Designing a minibinder against ribosome-binding factor A

The target was ribosome-binding factor A from Erysipelotrichales.

Target sequence: MVLKKEKMNNIIQRELSTILQTEVKDPSIGFCTITGVDTTADLSISKIYVSFLNKNTKKSMEALERSKGFIRSLLAKRLTIRKCPELHFVLDTSLEYGNKIDNIIEELNEKGES

Starting binder: HPEDEEDEEKDRLLQTLLNILMFDIPLFEKERKKNPEEAEKLKKIVERIMKALEKYGKNRPYFRKEVKKYRKKLEKILQ

Predicted starting complex, target first:
């Protein structure tokens, strides 16, 4: 069963990735990738999990936070719904970036059995 | 919108990898001269993502076409 929030999560991840690629020009952010989105059931708040390849992740998070209002305003224009969720950027420190990618691939392997 | 939740979840994971690829290839291009050691790590991750999309998305023409497009983009960057 696909929850309404999961459809929103996919849309937000796609649109934010485009915004970070094309509209946000702060070099202090560095190598930033969105690794997941978790939106509350009432669609009011989206946690945006981010990972950085650069060493100074605290500086990069601070730069991302400075741009949060600009990013949300662009996201709101790209969404076709009346309410854009509040964005909460969360540093993904549970695994190294490469290991997170491997976990996604392993989940695909488990589901890819014919 | 079928009720096949397993196929839909697999498509979601494939789409997540593709979204990451869409972000990481331009990031590699942007940073490769400035941060070559870190950019090389990113390139290896990009290659793993493309291989997974080819393997697990092979029966889905959308993912097959998208990964081929991004392989071409990476090749152009490396020229």

All structures and changes in binding described here were predicted rather than measured.

Trial 1. Introduced into the binder's first helix, Asp24→Glu gave an improved predicted affinity. The starting design could not be placed reliably on the target, whereas this variant could. Glu24 made no persistent contact, however, so the contacts did not explain the gain. The variant became the current lead.

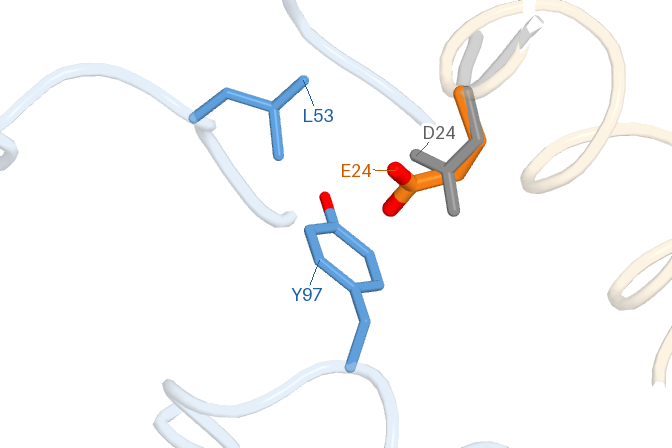
Asp24→Glu near target Leu53 and Tyr97, with the old binder laid onto the new pose; in the close-ups, old side chains are gray, new ones orange and target residues blue. In every panel, a dashed line is a polar contact in that particular model; the text goes by what most predictions agree on, which may be fewer bonds.

Trial 2. Next to the current lead, the Gln15→Ala, Ile49→Gln variant was predicted to bind worse. In the first helix, Gln15 had touched target Gln13 and hydrogen-bonded to target Arg14; in the second, Ile49 had rested against target Ile101. The variant had no dependable pose, and either the lost polar group or the lost hydrophobic one could have been responsible.

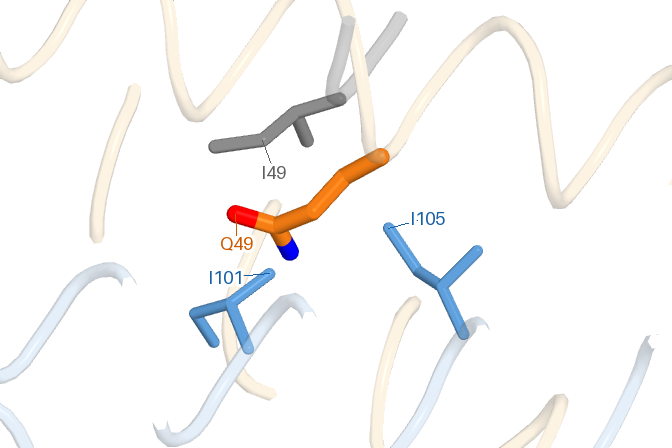
Ile49→Gln beside target Ile101 and Ile105.

Trial 3. For Glu6→His, Asn19→His and Leu27→Phe, all in the first helix, computed binding was weaker than the current lead's. Glu6 had touched target Lys111, and Leu27 target Leu53. Asn19 had hydrogen-bonded to target Ser17, Thr33 and Ile34, an arrangement that a ring might not reproduce. With the pose now uncertain, no single replacement could be blamed.

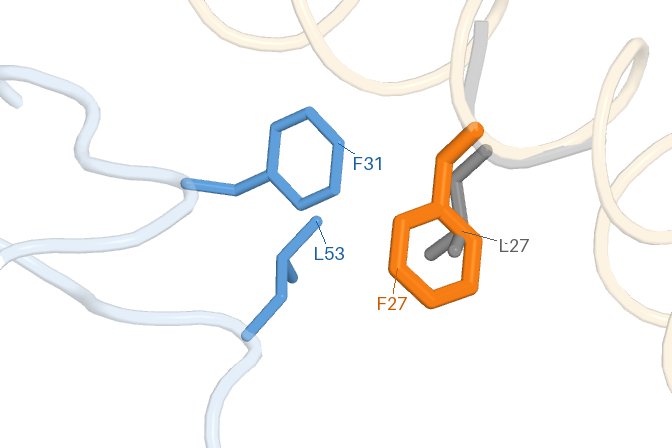
Leu27→Phe near target Phe31 and Leu53, with the variant laid onto the earlier pose.

Trial 4. Introduced together, Glu6→Gln and Lys10→Thr compromised the predicted affinity. Both original first-helix residues had lain against target Lys111, and Lys10 had also hydrogen-bonded to the backbone of target Gly112 and Ser114. The variant found no convincing placement, perhaps in part because threonine is too short to reach the target's tail.

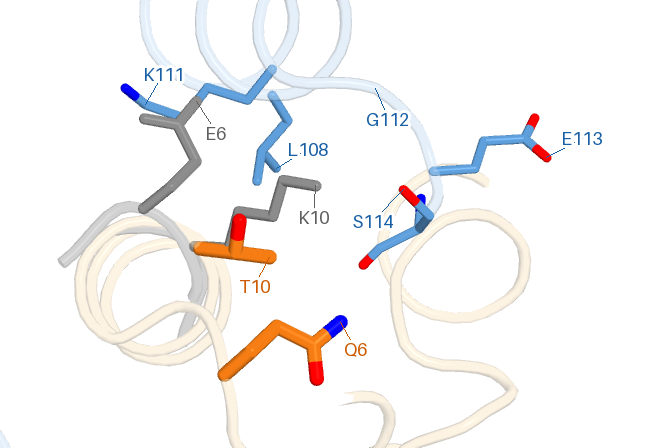
Lys10→Thr and Glu6→Gln near target Lys111, Gly112 and Ser114, with the variant laid onto the earlier pose.

Trial 5. Compared with the current lead, the Leu13→Phe, Lys30→Gly variant bound worse in the model. Leu13 had nestled among Ile104, Glu107, Leu108 and Lys111 of the target's C-terminal helix, while Lys30 had no lasting contact. The pose became unreliable; the ring may have fitted poorly, or glycine may have loosened the binder's first helix.

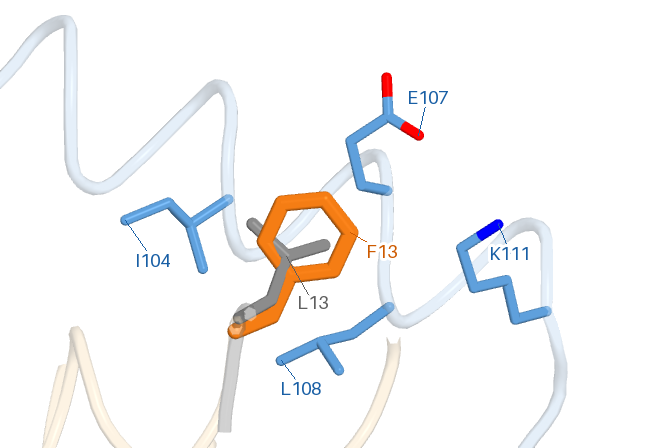
Leu13→Phe among target Ile104, Glu107, Leu108 and Lys111.

Trial 6. With Glu5→Leu, Arg12→Gly and Tyr56→His, predicted binding was stronger than the current lead's. Near the start of the first helix, Leu5 met target Val2, Leu3 and Glu6, where glutamate had made no stable contact. Arg12 had only grazed the target, but the Gly12 backbone hydrogen-bonded to target Asn10, as did that of binder Glu8. In the second helix, His56 kept tyrosine's contact with target Leu108 and hydrogen bond to Asn109, though not its contact with Glu113. Added hydrophobic contact and a closer approach plausibly outweighed the bonds binder Lys10 lost to the target's tail. All three replacements were carried forward.

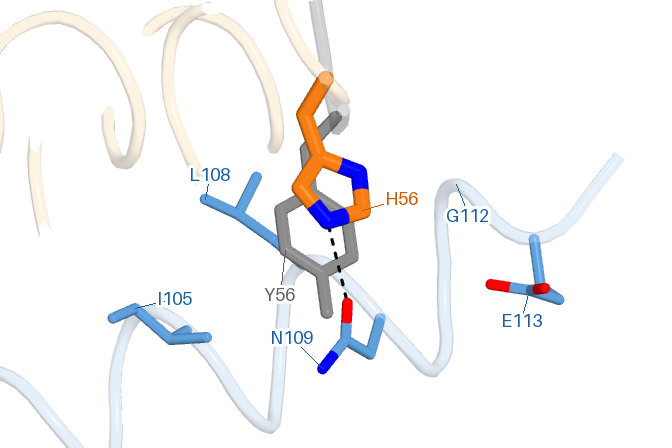
Tyr56→His beside target Leu108, Asn109 and Glu113.

Trial 7. Introduced into the new lead, Asp11→Glu, Glu24→Met and Lys69→Ala improved the computed affinity. In the first helix, Asp11 had merely brushed target Asn10; the longer Glu11 lay against it and formed a salt bridge with target Arg14. Position 24 and third-helix position 69 had no consistent contact before or after. Binder Lys10, Lys58 and Asn59 also gained polar contacts with the target's tail. The Glu11 bridge was a likely, though untested, contributor, and all three were kept.

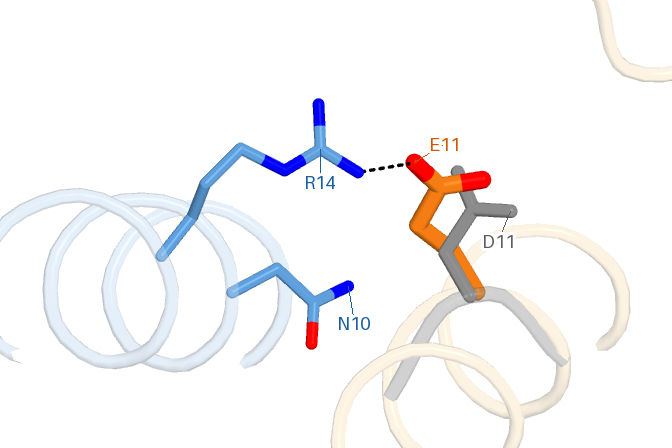
Asp11→Glu facing target Asn10 and Arg14.

Trial 8. Next to the current lead, the Lys10→Thr, Glu11→Ser, Ile49→Thr variant was predicted to bind far worse. Lys10 had reached target Leu108, Gly112 and Ser114, Glu11 had paired with target Arg14, and Ile49 had covered target Ile101. Small hydroxyl-bearing side chains probably could not supply that reach, charge or hydrophobic surface, and no trustworthy pose emerged.

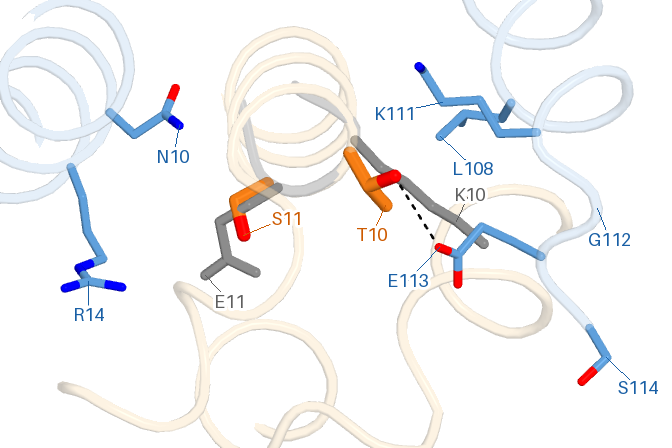
Lys10→Thr and Glu11→Ser near target Asn10, Arg14, Leu108 and Gly112.

Trial 9. For Leu17→Pro, modelled binding was far weaker than the current lead's. Proline still touched target Ile104, as leucine had, but binder Asp4 and Glu6 lost their contacts with target Leu3 and Lys111, respectively. Proline lacks the amide hydrogen that a helix needs, so it probably distorted the first helix in mid-course.

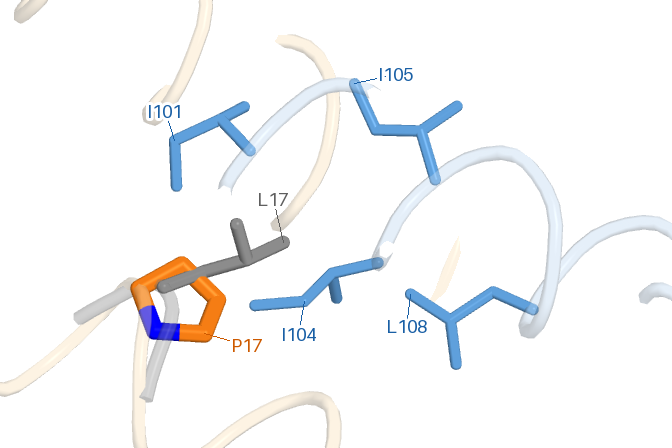
Leu17→Pro near target Ile101, Ile104, Ile105 and Leu108.

Trial 10. Introduced together, Leu13→Arg and Arg60→Leu severely compromised the predicted affinity. Arg13 stayed against target Ile104 and Leu108 and gained a salt bridge to Glu107, but left Lys111. Binder Glu9 lost its salt bridge to that same lysine, and in a binder loop, Leu60 gave up arginine's hydrogen bond to target Ser114. The new ion pair evidently did not make up for these losses or for placing a charge on a partly hydrophobic patch.

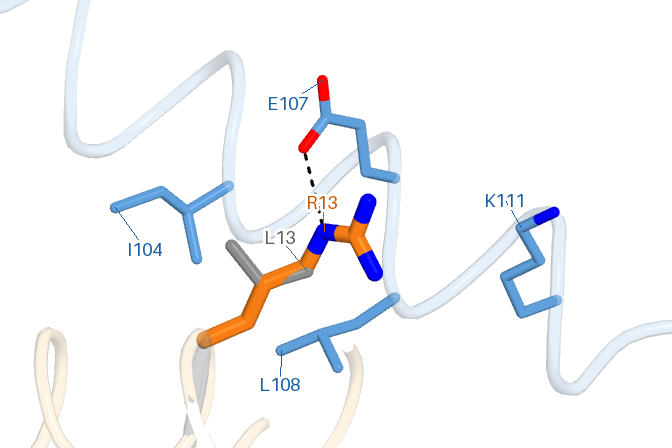
Leu13→Arg among target Ile104, Glu107, Leu108 and Lys111.

Trial 11. Against the current lead, the Thr16→Gln, Asn19→Trp, His56→Leu variant was expected to bind far worse. Thr16, midway along the first helix, had hydrogen-bonded to target Gln13 and the Thr35 backbone and touched target Ile104. Asn19 had bonded to target Ser17, Thr33 and Ile34, and His56 to target Asn109. The variant could not be positioned with confidence; added bulk and lost hydrogen bonds may both have mattered.

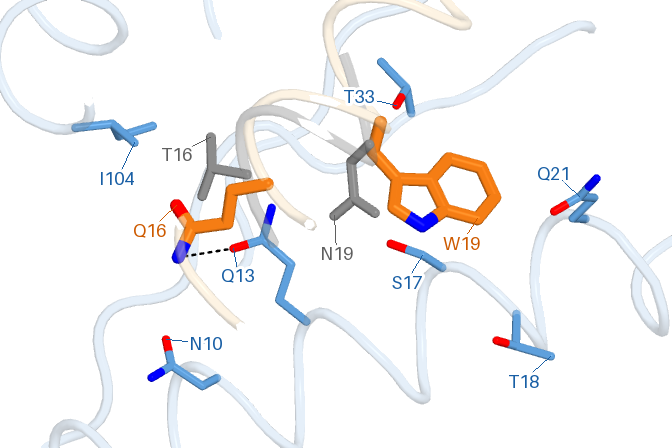
Asn19→Trp and Thr16→Gln near target Gln13, Ser17, Thr33 and Ile104.

Trial 12. With Gly12→Ser alone, predicted binding was far weaker than the current lead's. The backbone hydrogen bond to target Asn10 survived, and the only loss was binder Asn59's bond to target Ser114, which hardly explained so large a drop. Since that Asn10 bond had been absent with arginine, the first helix may sit best here with no side chain in the way.

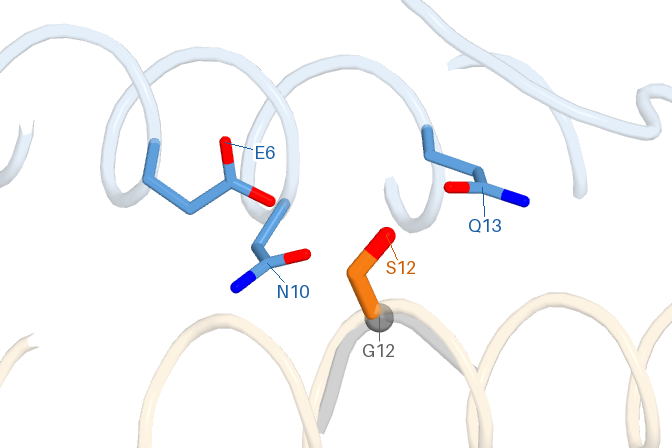
Gly12→Ser near target Glu6, Asn10 and Gln13.

Trial 13. Introduced into the first helix, Phe23→Glu sharply reduced the computed affinity. The ring had lain across target Phe31, Thr33, Phe52 and Leu53, and glutamate held on to none of them. Farther back along the helix, binder Thr16 lost its bond to target Thr35, and binder Glu8 and Glu9 left target Glu6. The phenylalanine thus appeared to be a hydrophobic anchor for which a carboxylate could not substitute.

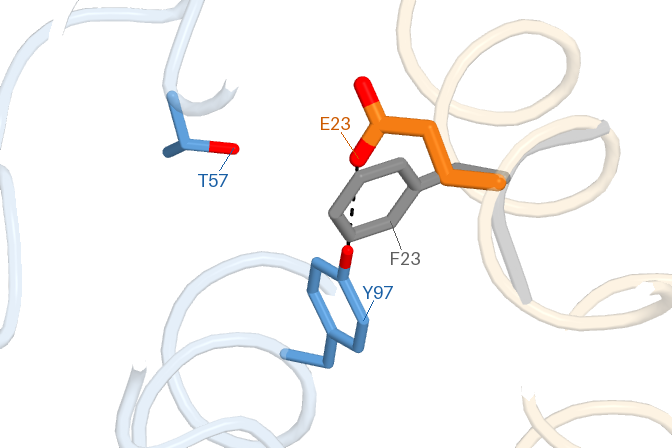
Phe23→Glu near target Thr57 and Tyr97, with the old binder laid onto the new pose.

Trial 14. Next to the current lead, the Pro26→Val, Arg48→Lys variant was predicted to bind better. Pro26 had no regular partner, whereas Val26 met target Phe31, as did binder Met22; removing proline may also have steadied the first helix. In the second helix, Lys48 preserved the salt bridge to target Asp102 and added contact with target Ile105, which binder Leu17 now reached too. Although Thr16 lost its bond to the target Thr35 backbone, hydrophobic coverage grew, and both replacements were retained.

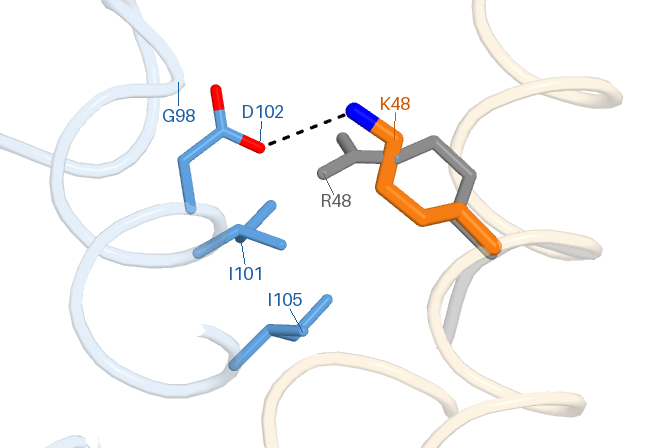
Arg48→Lys beside target Ile101, Asp102 and Ile105.

Trial 15. For Thr16→Phe, computed binding was weaker than the current lead's. The ring touched target Gln13, Thr35 and Gly36, but threonine's hydrogen bond to Gln13 and contact with Ile104 were gone. New contacts from binder Glu6, Asp7 and Leu17 did not compensate, suggesting that this site suited a compact, partly polar residue.

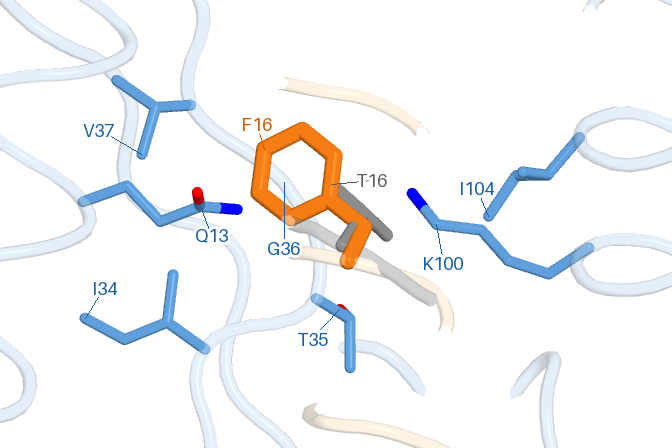
Thr16→Phe near target Gln13, Thr35, Gly36 and Ile104.

Trial 16. Introduced into the first helix, Leu5→Phe, Glu11→Lys and Leu13→Lys compromised the predicted affinity. Phe5 kept target Val2 and Glu6 but lost Leu3. Lys11 forfeited the salt bridge to target Arg14 and only skimmed Asn10. Lys13 paired with target Glu107, as arginine had, but brought its positive charge close to target Lys111. Any of these could have contributed.

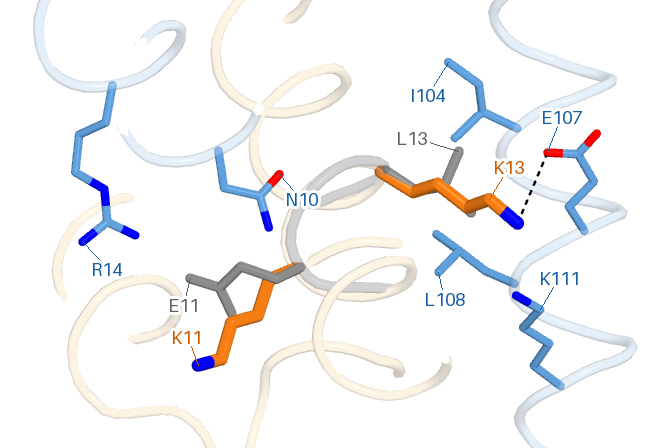
Leu13→Lys and Glu11→Lys near target Asn10, Arg14, Glu107 and Lys111.

Trial 17. Compared with the current lead, the Glu11→Trp, Thr16→Ser, Ile49→Phe variant bound far worse in the model. Trp11 scarcely reached target Asn10 and Arg14, and the salt bridge vanished along with binder Gln15's hydrogen bond to that arginine. Ser16 bonded to target Gln13 and the Thr35 backbone but, lacking threonine's methyl, no longer nestled against target Thr35 and Ile104. Phe49 kept the contact with target Ile101, so the visible damage lay mainly around the other two replacements.

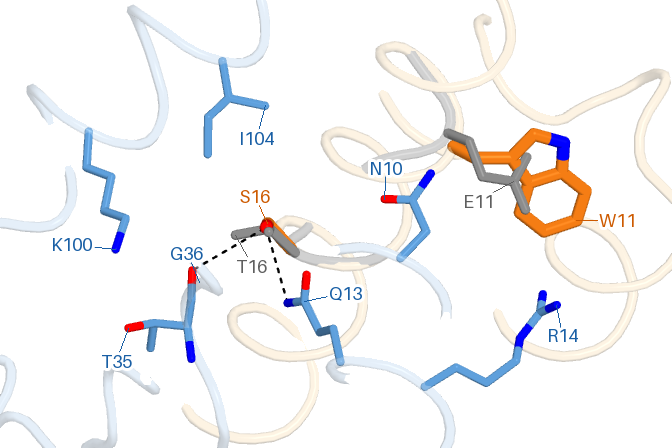
Thr16→Ser and Glu11→Trp near target Gln13, Arg14, Thr35 and Ile104.

Trial 18. With Glu11→Gln, Leu14→Val and Gln15→Ser in the first helix, predicted binding was weaker than the current lead's. Val14 still touched target Leu108. Neutral Gln11 lost the salt bridge to target Arg14, short Ser15 lost the hydrogen bond to it, and third-helix Tyr62 of the binder no longer met it. Releasing this arginine was the likeliest cause.

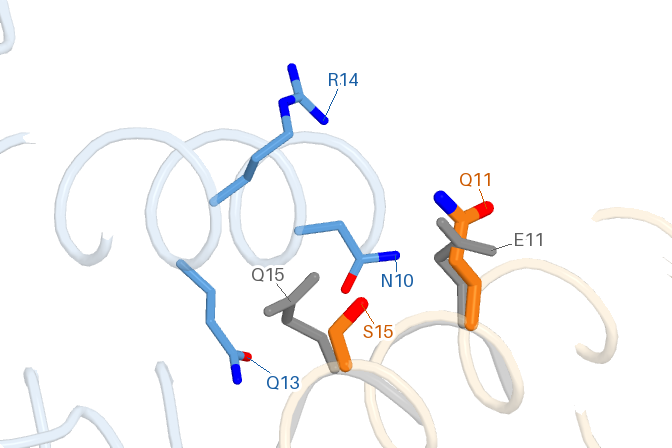
Gln15→Ser and Glu11→Gln facing target Asn10, Gln13 and Arg14.

The best design was the lead from trial 14, which had a confidently modelled interface and was predicted to bind far better than the start. It carried Glu5→Leu, Asp11→Glu, Arg12→Gly, Asp24→Met, Pro26→Val, Arg48→Lys, Tyr56→His and Lys69→Ala.

Final binder: HPEDLEDEEKEGLLQTLLNILMFMIVLFEKERKKNPEEAEKLKKIVEKIMKALEKHGKNRPYFRKEVKAYRKKLEKILQ

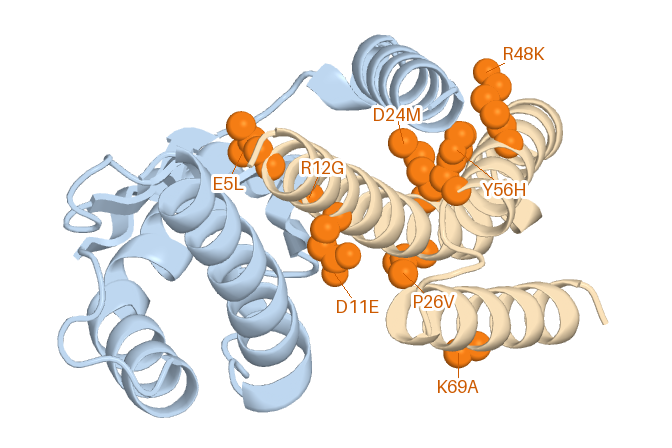
The final complex, with the target pale blue, the binder pale orange and side chains that differ from the start as orange spheres.

Overall, the predictions favored a continuous first helix with hydrophobic residues at several points along it. Binder Phe23, flanked by Met22, Val26 and Leu27, covered the target's Phe31 to Leu53 patch, and Leu5 covered its N-terminus. Binder Leu13, Leu14, Leu17, Ile20 and Ile49 lined the nonpolar face formed by target Ile101, Ile104, Ile105 and Leu108.

Around these, the predictions favored polar side chains of the right reach: Glu11 and Gln15 for target Arg14, Thr16 for target Gln13, Asn19 for target Ser17 and the neighboring strand, Lys48 for target Asp102, and His56 for target Asn109. They favored glycine at binder position 12, and disfavored proline at 17, an acid at 23 and an aromatic ring at 16, each shown by a single replacement. Less certainly, because other replacements came with them, they argued against positive charge or a ring at binder position 13, polar residues at 49, shortening Lys10 and giving up the acid at 11.